# Tuning a nanobody against shikimate kinase

The target was shikimate kinase from Bacillota: MPNRANLCLIGFMGSGKTTVGQLLAQKLGWKFSDSDREVELLTGLTIPVLFAYYGEPYFRFLETVVLRDLTARRAHVIATGGGAVLTPANRELLKGSGPVIWLRASPEEIYARTQTSHGRPLLETVARRERIAELLAAREEAYASLCDFALDVGALTPDEVVMRILSWLNGRKRAGKEGVTGCC

The starting binder was a nanobody (VHH) of 123 residues: QVQLQESGGGLVQPGGSLRLSCAASGDFLNILSMGWYRQAPGHQRELVAVKYDLPGSEYTESVKGRFTISRDNARKMVYLQMNSLKPEDTAVYYCNAKVLKLRGGYPTLAKYWGQGTQVTVSS

Predicted starting complex, target first:
Amino acid sequence: MPNRANLCLIGFMGSGKTTVGQLLAQKLGWKFSDSDREVELLTGLTIPVLFAYYGEPYFRFLETVVLRDLTARRAHVIATGGGAVLTPANRELLKGSGPVIWLRASPEEIYARTQTSHGRPLLETVARRERIAELLAAREEAYASLCDFALDVGALTPDEVVMRILSWLNGRKRAGKEGVTGCC
Amino acid sequence: QVQLQESGGGLVQPGGSLRLSCAASGDFLNILSMGWYRQAPGHQRELVAVKYDLPGSEYTESVKGRFTISRDNARKMVYLQMNSLKPEDTAVYYCNAKVLKLRGGYPTLAKYWGQGTQVTVSS
Repeated sequence: MPNRANLCLIGFMGSGKTTVGQLLAQKLGWKFSDSDREVELLTGLTIPVLFAYYGEPYFRFLETVVLRDLTARRAHVIATGGGAVLTPANRELLKGSGPVIWLRASPEEIYARTQTSHGRPLLETVARRERIAELLAAREEAYASLCDFALDVGALTPDEVVMRILSWLNGRKRAGKEGVTGCC
Repeated sequence: QVQLQESGGGLVQPGGSLRLSCAASGDFLNILSMGWYRQAPGHQRELVAVKYDLPGSEYTESVKGRFTISRDNARKMVYLQMNSLKPEDTAVYYCNAKVLKLRGGYPTLAKYWGQGTQVTVSS
């Protein structure tokens, strides 16, 4: 029936937000949107090109514009960029939109899912792994403070992640209805 | 408050050309993109071409090489030059714009459509 909320996915790049988000939307009969993809569609540029030629502050401005639009919708699963939580306005928009789910992955899992196949593998591997750990550490408090539910995804398939999220959502609805509804 | 006014549709023979125009007017901060969609009877509305505020444009595959989108930012106009027209290009063509507006002090995205202009390519 009517849905008065959205479902928001936060987490670092490589945590599976897009794949999990698409499956969640399919299971819920909802629509799916990815804020990074929406910025790309709005500008005609990939995120890396947008950063390189127009700068991170312009990307962050558009990210907030996109998230304001997405969070104003209903019955949407919204996947966010890994750095979106660092902007206070984005945190407020997501918190006000519906449950926020943190897809948590270790630096090792993120490294494996985002690996390139070229260069000096050992040296590049160590430097990139350390950078991922630093970036994740810088964002972990923001993810933890914003989310309503956190799920470690490293040993799970996308379908298993979706089922755990749906189970949590269902338990939340039952608890809320027992505390509010006196009849049925 | 933002209005899109289309012109330039009509009847043309196969192989012919038409130029569509769309003017944006009203209260907005910036036009992030302007473009054209089309809808034939019994079909879904589909993207034809879009021109971005930043450098770049995109075309649906079936019109590449035949259609050219251009934009005059000073006049807030977008144009679609349609060459080598085919009967399958017959549709109502709609102008679309994605703009930034201030709402409650915040830049917000707003999307607008024109009323449509008929393009008919006789078979």

Residues are numbered sequentially along each chain, not by an antibody scheme. The target site was largely helical, with a hydrophobic surface including L42, Y54, Y58, F61 and V65, a loop holding G44 and L45, and the charged residues R68, D69 and R73. All structures and binding effects here came from computation, not experiment. Each variant was built on the best design so far, the incumbent, and compared with it.

## 1. L32I, Y106Q and T108V

L32I, Y106Q and T108V were expected to weaken the complex greatly. In the starting design, L32 in CDR1 rested on target L42, while in CDR3, Y106 lay against target R68 and T108 grazed it. The variant had no reliable docked position. Reshaping the leucine or removing the aromatic ring may have spoiled the fit, but the effects could not be separated.

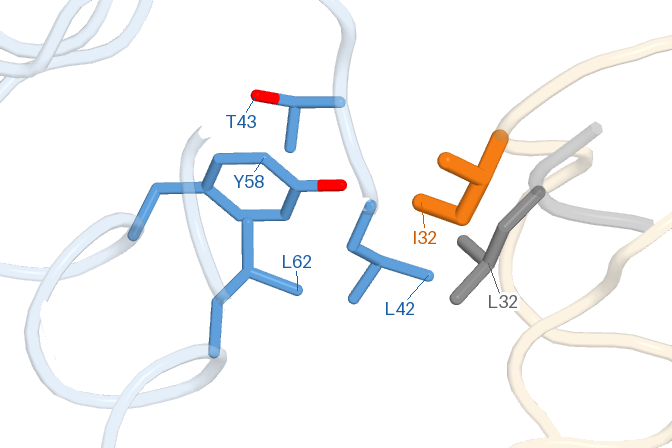
L32I near target L42, T43, Y58 and L62, with the old side chain gray, the new one orange and target residues blue. These views use one predicted model apiece and draw its polar contacts as dashes; the description keeps to bonds found in a majority of the models.

## 2. L54N and L109W

In silico, L54N with L109W lowered affinity sharply. L54 in CDR2 had nestled against target T43, L45 and Y54, and L109 in CDR3 against target L42 and D69. No convincing complex emerged. Asparagine plausibly brought too much polarity to a greasy patch, and tryptophan too much bulk.

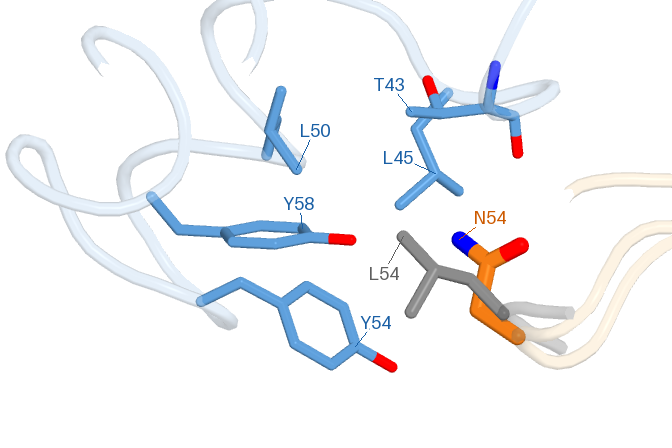
L54N, overlaid on the incumbent's pose, near target T43, L45, L50, Y54 and Y58.

## 3. L32I and L54G

Predicted binding under L32I and L54G was severely impaired, and the binder could not be placed with confidence. Glycine has no side chain to replace the leucine's packing on target T43, L45 and Y54. Isoleucine may also have fitted target L42 less well.

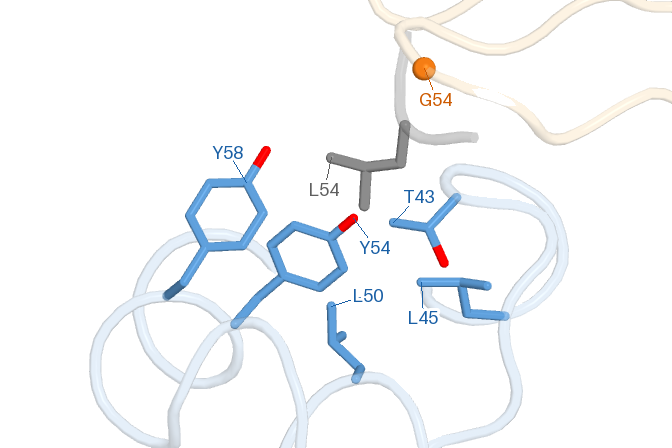
L54G, overlaid on the incumbent's pose, near target T43, L45, L50, Y54 and Y58.

## 4. L32W, P55E and K111Y

The computed outcome for L32W, P55E and K111Y was a large loss. Previously, L32 had touched target L42, P55 in CDR2 had skimmed target L45 and Y54, and K111 in CDR3 had sat near the like charge of target R73. No dependable pose remained. Any relief of repulsion was perhaps outweighed by tryptophan's bulk or by glutamate's charge beside hydrophobic residues.

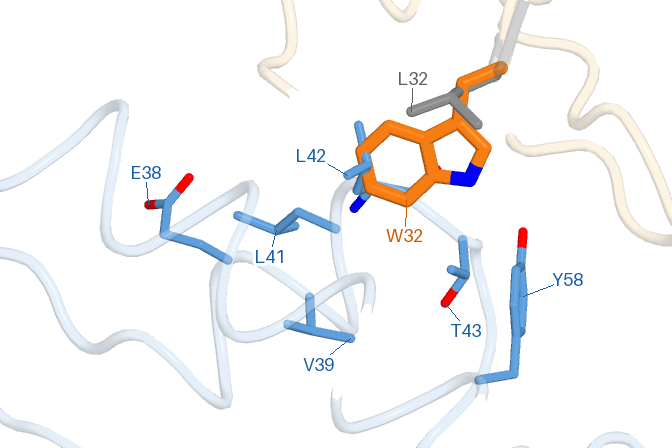
L32W, overlaid on the incumbent's pose, near target E38, V39, L41, L42, T43 and Y58.

## 5. P55G, P107V and T108V

With P55G, P107V and T108V, the binder was predicted to bind better. Where P55 had made only glancing contact, G55 formed a backbone-to-backbone hydrogen bond with target T43. Glycine offers flexibility and an amide hydrogen that proline lacks, either of which could have allowed this.

In CDR3, P107 had packed on target F61 and hydrogen-bonded through its backbone to target R68. V107 gave up that bond but covered both F61 and V65, a natural match for a nonpolar side chain. V108 only brushed target V65 and R68, and L109 lost contact with target D69. No single change could be credited, and all three passed into the new incumbent.

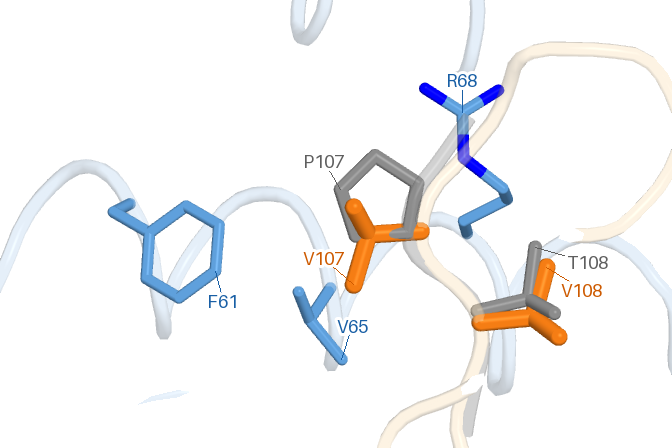
P107V and T108V near target F61, V65 and R68.

## 6. R103G and K111E

Following R103G and K111E, the binder was modelled as binding less tightly. Position 103 in CDR3 had no stable target contact before or after. E111 removed the like-charge pairing with target R73 but found no lasting partner, and V107 slipped off target V65. An indirect effect on CDR3 was possible, though the contacts did not settle the cause.

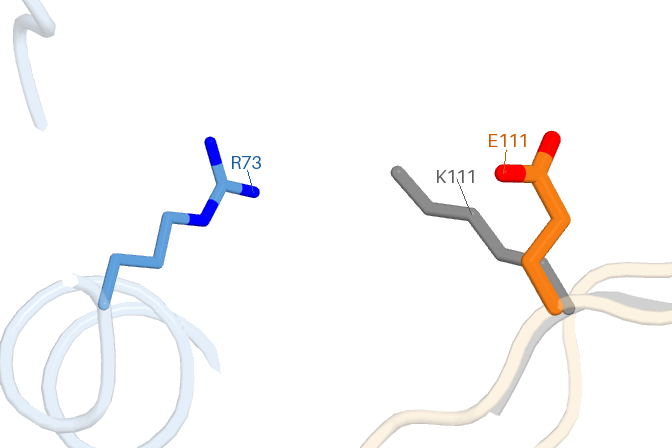
K111E near target R73.

## 7. L32M, Y52I and L54V

L32M, Y52I and L54V were expected to weaken the complex markedly. In the incumbent, L32 met target L42, Y52 in CDR2 spanned target L42, T43 and G44, and L54 met target L45, Y54 and Y58. The variant yielded no trustworthy pose. All the replacements were hydrophobic, which suggested that size and shape mattered too.

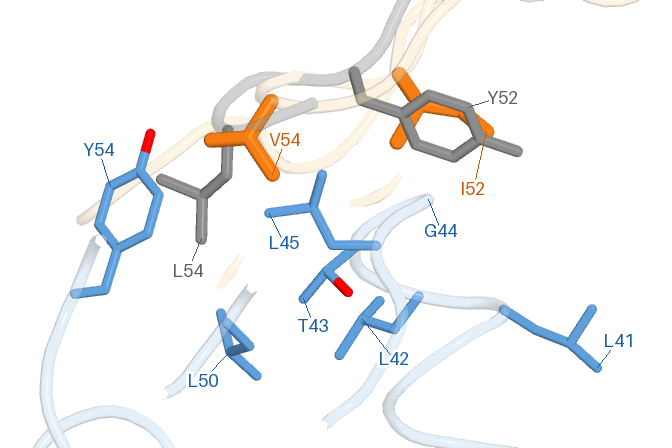
L54V and Y52I near target L41, L42, T43, G44, L45, L50 and Y54.

## 8. L32V, Y106L and V107I

In silico, L32V, Y106L and V107I lowered affinity. V32 still packed on target L42, but L106 only skimmed target R68, where tyrosine had lain against it. I107 kept target F61 and made a backbone hydrogen bond to R68, yet lost V65. Thinner packing along this helix may have cost more than the bond returned.

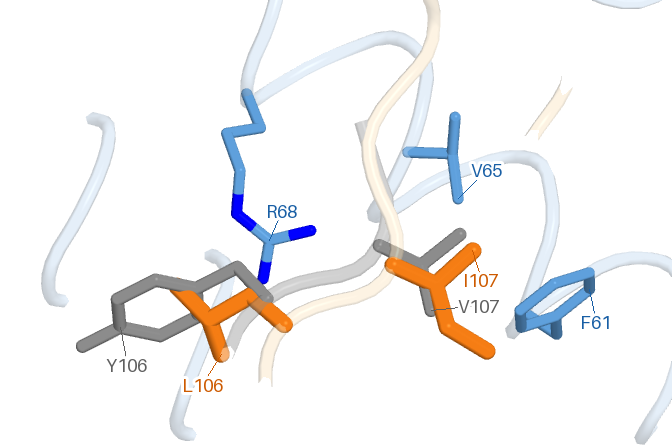
V107I and Y106L near target F61, V65 and R68.

## 9. Y52V and Y106R

Predicted binding under Y52V and Y106R was badly impaired, with no credible docking. Valine was probably too short to cover target L42, T43 and G44 as tyrosine had. Arginine at 106 replaced a ring that packed on target R68 with a potentially repelling charge.

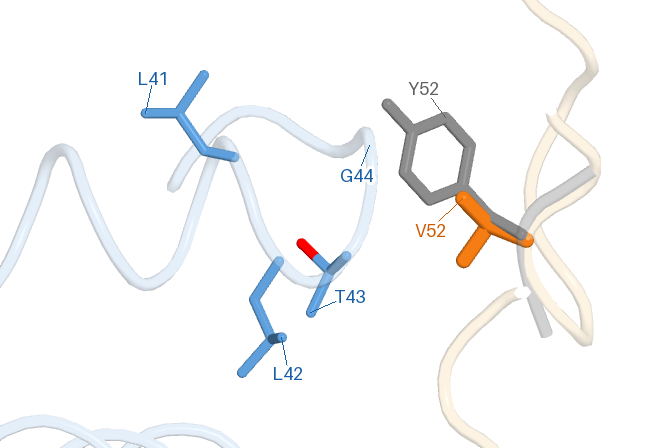
Y52V, overlaid on the incumbent's pose, near target L41, L42, T43 and G44.

## 10. L54H and Y106D

The computed outcome for L54H and Y106D was a heavy loss. H54 hydrogen-bonded to the backbone of target T43 and kept L45, but lost the leucine's contacts with target Y54 and Y58. D106 still lay against target R68, without forming a salt bridge. Elsewhere, Y52 left target L42, G55 lost its bond to target T43, and V107 left target V65. The new hydrogen bond was apparently poor compensation for this wider loosening.

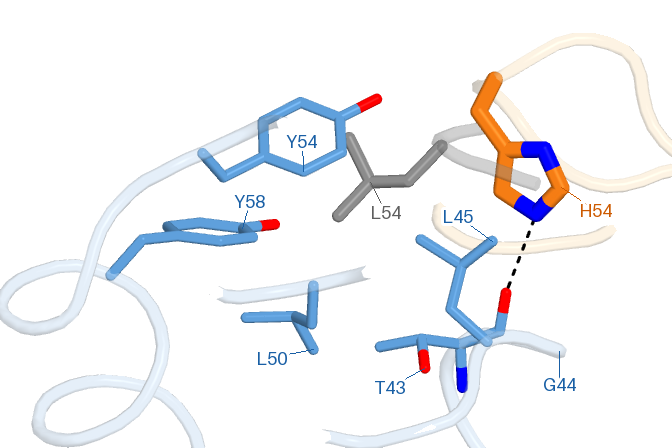
L54H near target T43, G44, L45, L50, Y54 and Y58.

## 11. Y52A, L54F and L109T

With Y52A, L54F and L109T, the binder was predicted to bind far worse, and its position became uncertain. Alanine and threonine shortened side chains that had both leaned on target L42. Phenylalanine kept position 54 hydrophobic, but may have fitted awkwardly among target L45, Y54 and Y58.

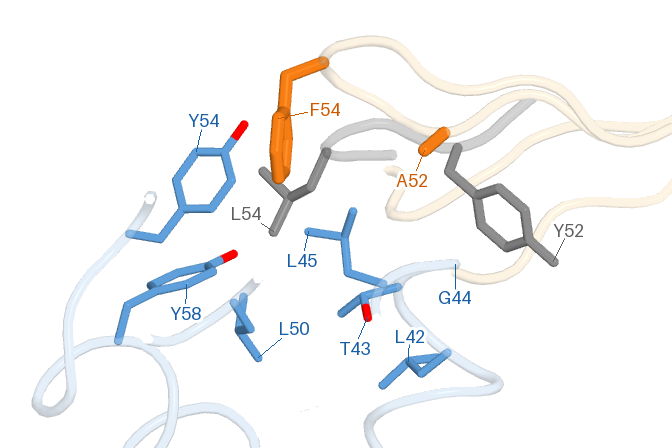
L54F and Y52A, overlaid on the incumbent's pose, near target L42, T43, G44, L45, L50, Y54 and Y58.

## 12. L32F and V108Q

Following L32F and V108Q, the binder was modelled as binding much less tightly, with no well-defined complex. V108 had been only lightly engaged with target V65 and R68, so crowding of target L42 by the new ring was a reasonable suspicion, though an unproven one.

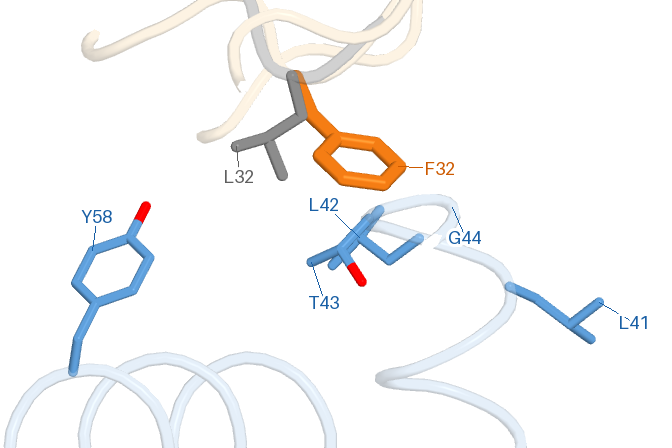
L32F, overlaid on the incumbent's pose, near target L41, L42, T43, G44 and Y58.

## 13. L100N, Y106E and V107R

L100N, Y106E and V107R were expected to weaken the complex severely. L100 and V107 in CDR3 had together covered target F61 and V65, next to Y106 on target R68. No reliable pose was found. Polar and charged groups shed water at a cost that this nonpolar patch probably could not repay, even with glutamate available to attract R68.

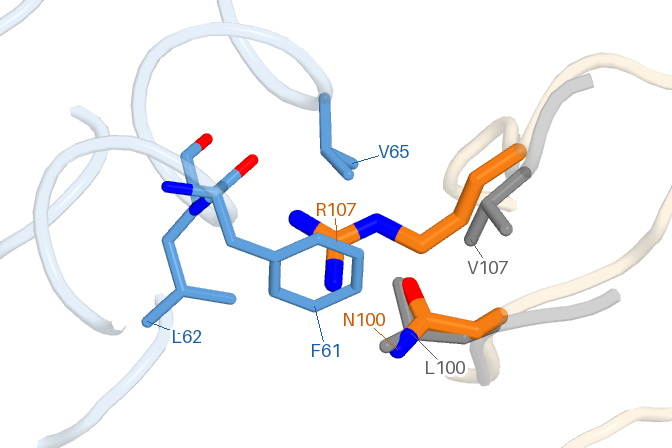
V107R and L100N near target F61, L62 and V65.

## 14. N30Q and S33N

In silico, N30Q with S33N raised affinity. Neither CDR1 position had held a persistent target contact. Now Q30 brushed target Y58, N33 hydrogen-bonded to the backbone of target L42, and L109 regained target D69. The longer side chains seemed to add reach without displacing the hydrophobic contacts. Both changes entered the new incumbent, their separate contributions unknown.

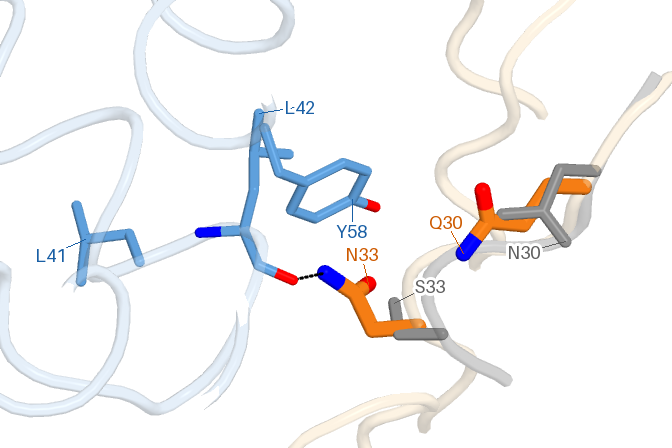
S33N and N30Q near target L41, L42 and Y58.

## 15. L32T, Y52I and L109F

Predicted binding under L32T, Y52I and L109F was greatly impaired, and no confident placement survived. All three original residues had pressed on target L42, with Y52 also covering target T43 and G44, and L109 touching target D69. Changing them together likely dismantled the fit around that leucine.

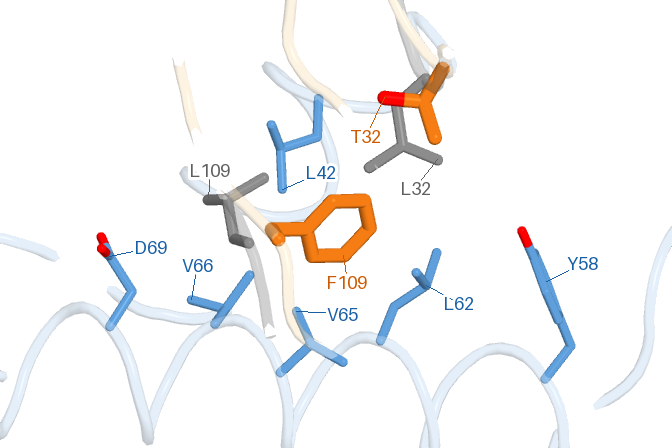
L109F and L32T, overlaid on the incumbent's pose, near target L42, Y58, L62, V65, V66 and D69.

## The final design

Variant 14 was the best overall: QVQLQESGGGLVQPGGSLRLSCAASGDFLQILNMGWYRQAPGHQRELVAVKYDLGGSEYTESVKGRFTISRDNARKMVYLQMNSLKPEDTAVYYCNAKVLKLRGGYVVLAKYWGQGTQVTVSS

It carried N30Q, S33N, P55G, P107V and T108V, and was predicted to bind better than the start, with a confidently modelled interface. Its K111 formed a salt bridge with target D69 while remaining near target R73.

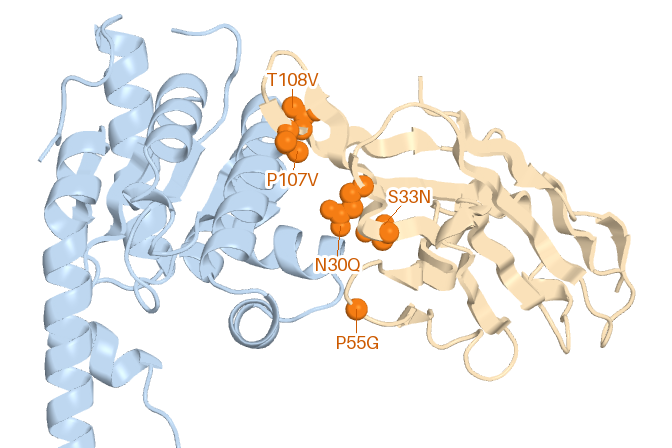
The whole final complex, with the target pale blue, the binder pale orange and side chains that differ from the start as orange spheres.

## What the target wants from a binder

The predictions favored enclosing target L42 with binder L32, Y52, K98 and L109, and keeping leucine at binder position 54 against target T43, Y54 and Y58. On the other side of the site, they favored nonpolar L100 and V107 over target F61 and V65, with aromatic Y106 against target R68. Hydrogen bonds to the target backbone, from binder N33 and G55, accompanied gains when this packing stayed largely intact.

They disfavored polar groups on the hydrophobic patches and simple charge matching against target R68 or R73. Every variant that altered binder position 32, 52, 54, 106 or 109 fared worse, even with hydrophobic replacements. Because changes always came in groups, these preferences remained inferences about individual positions.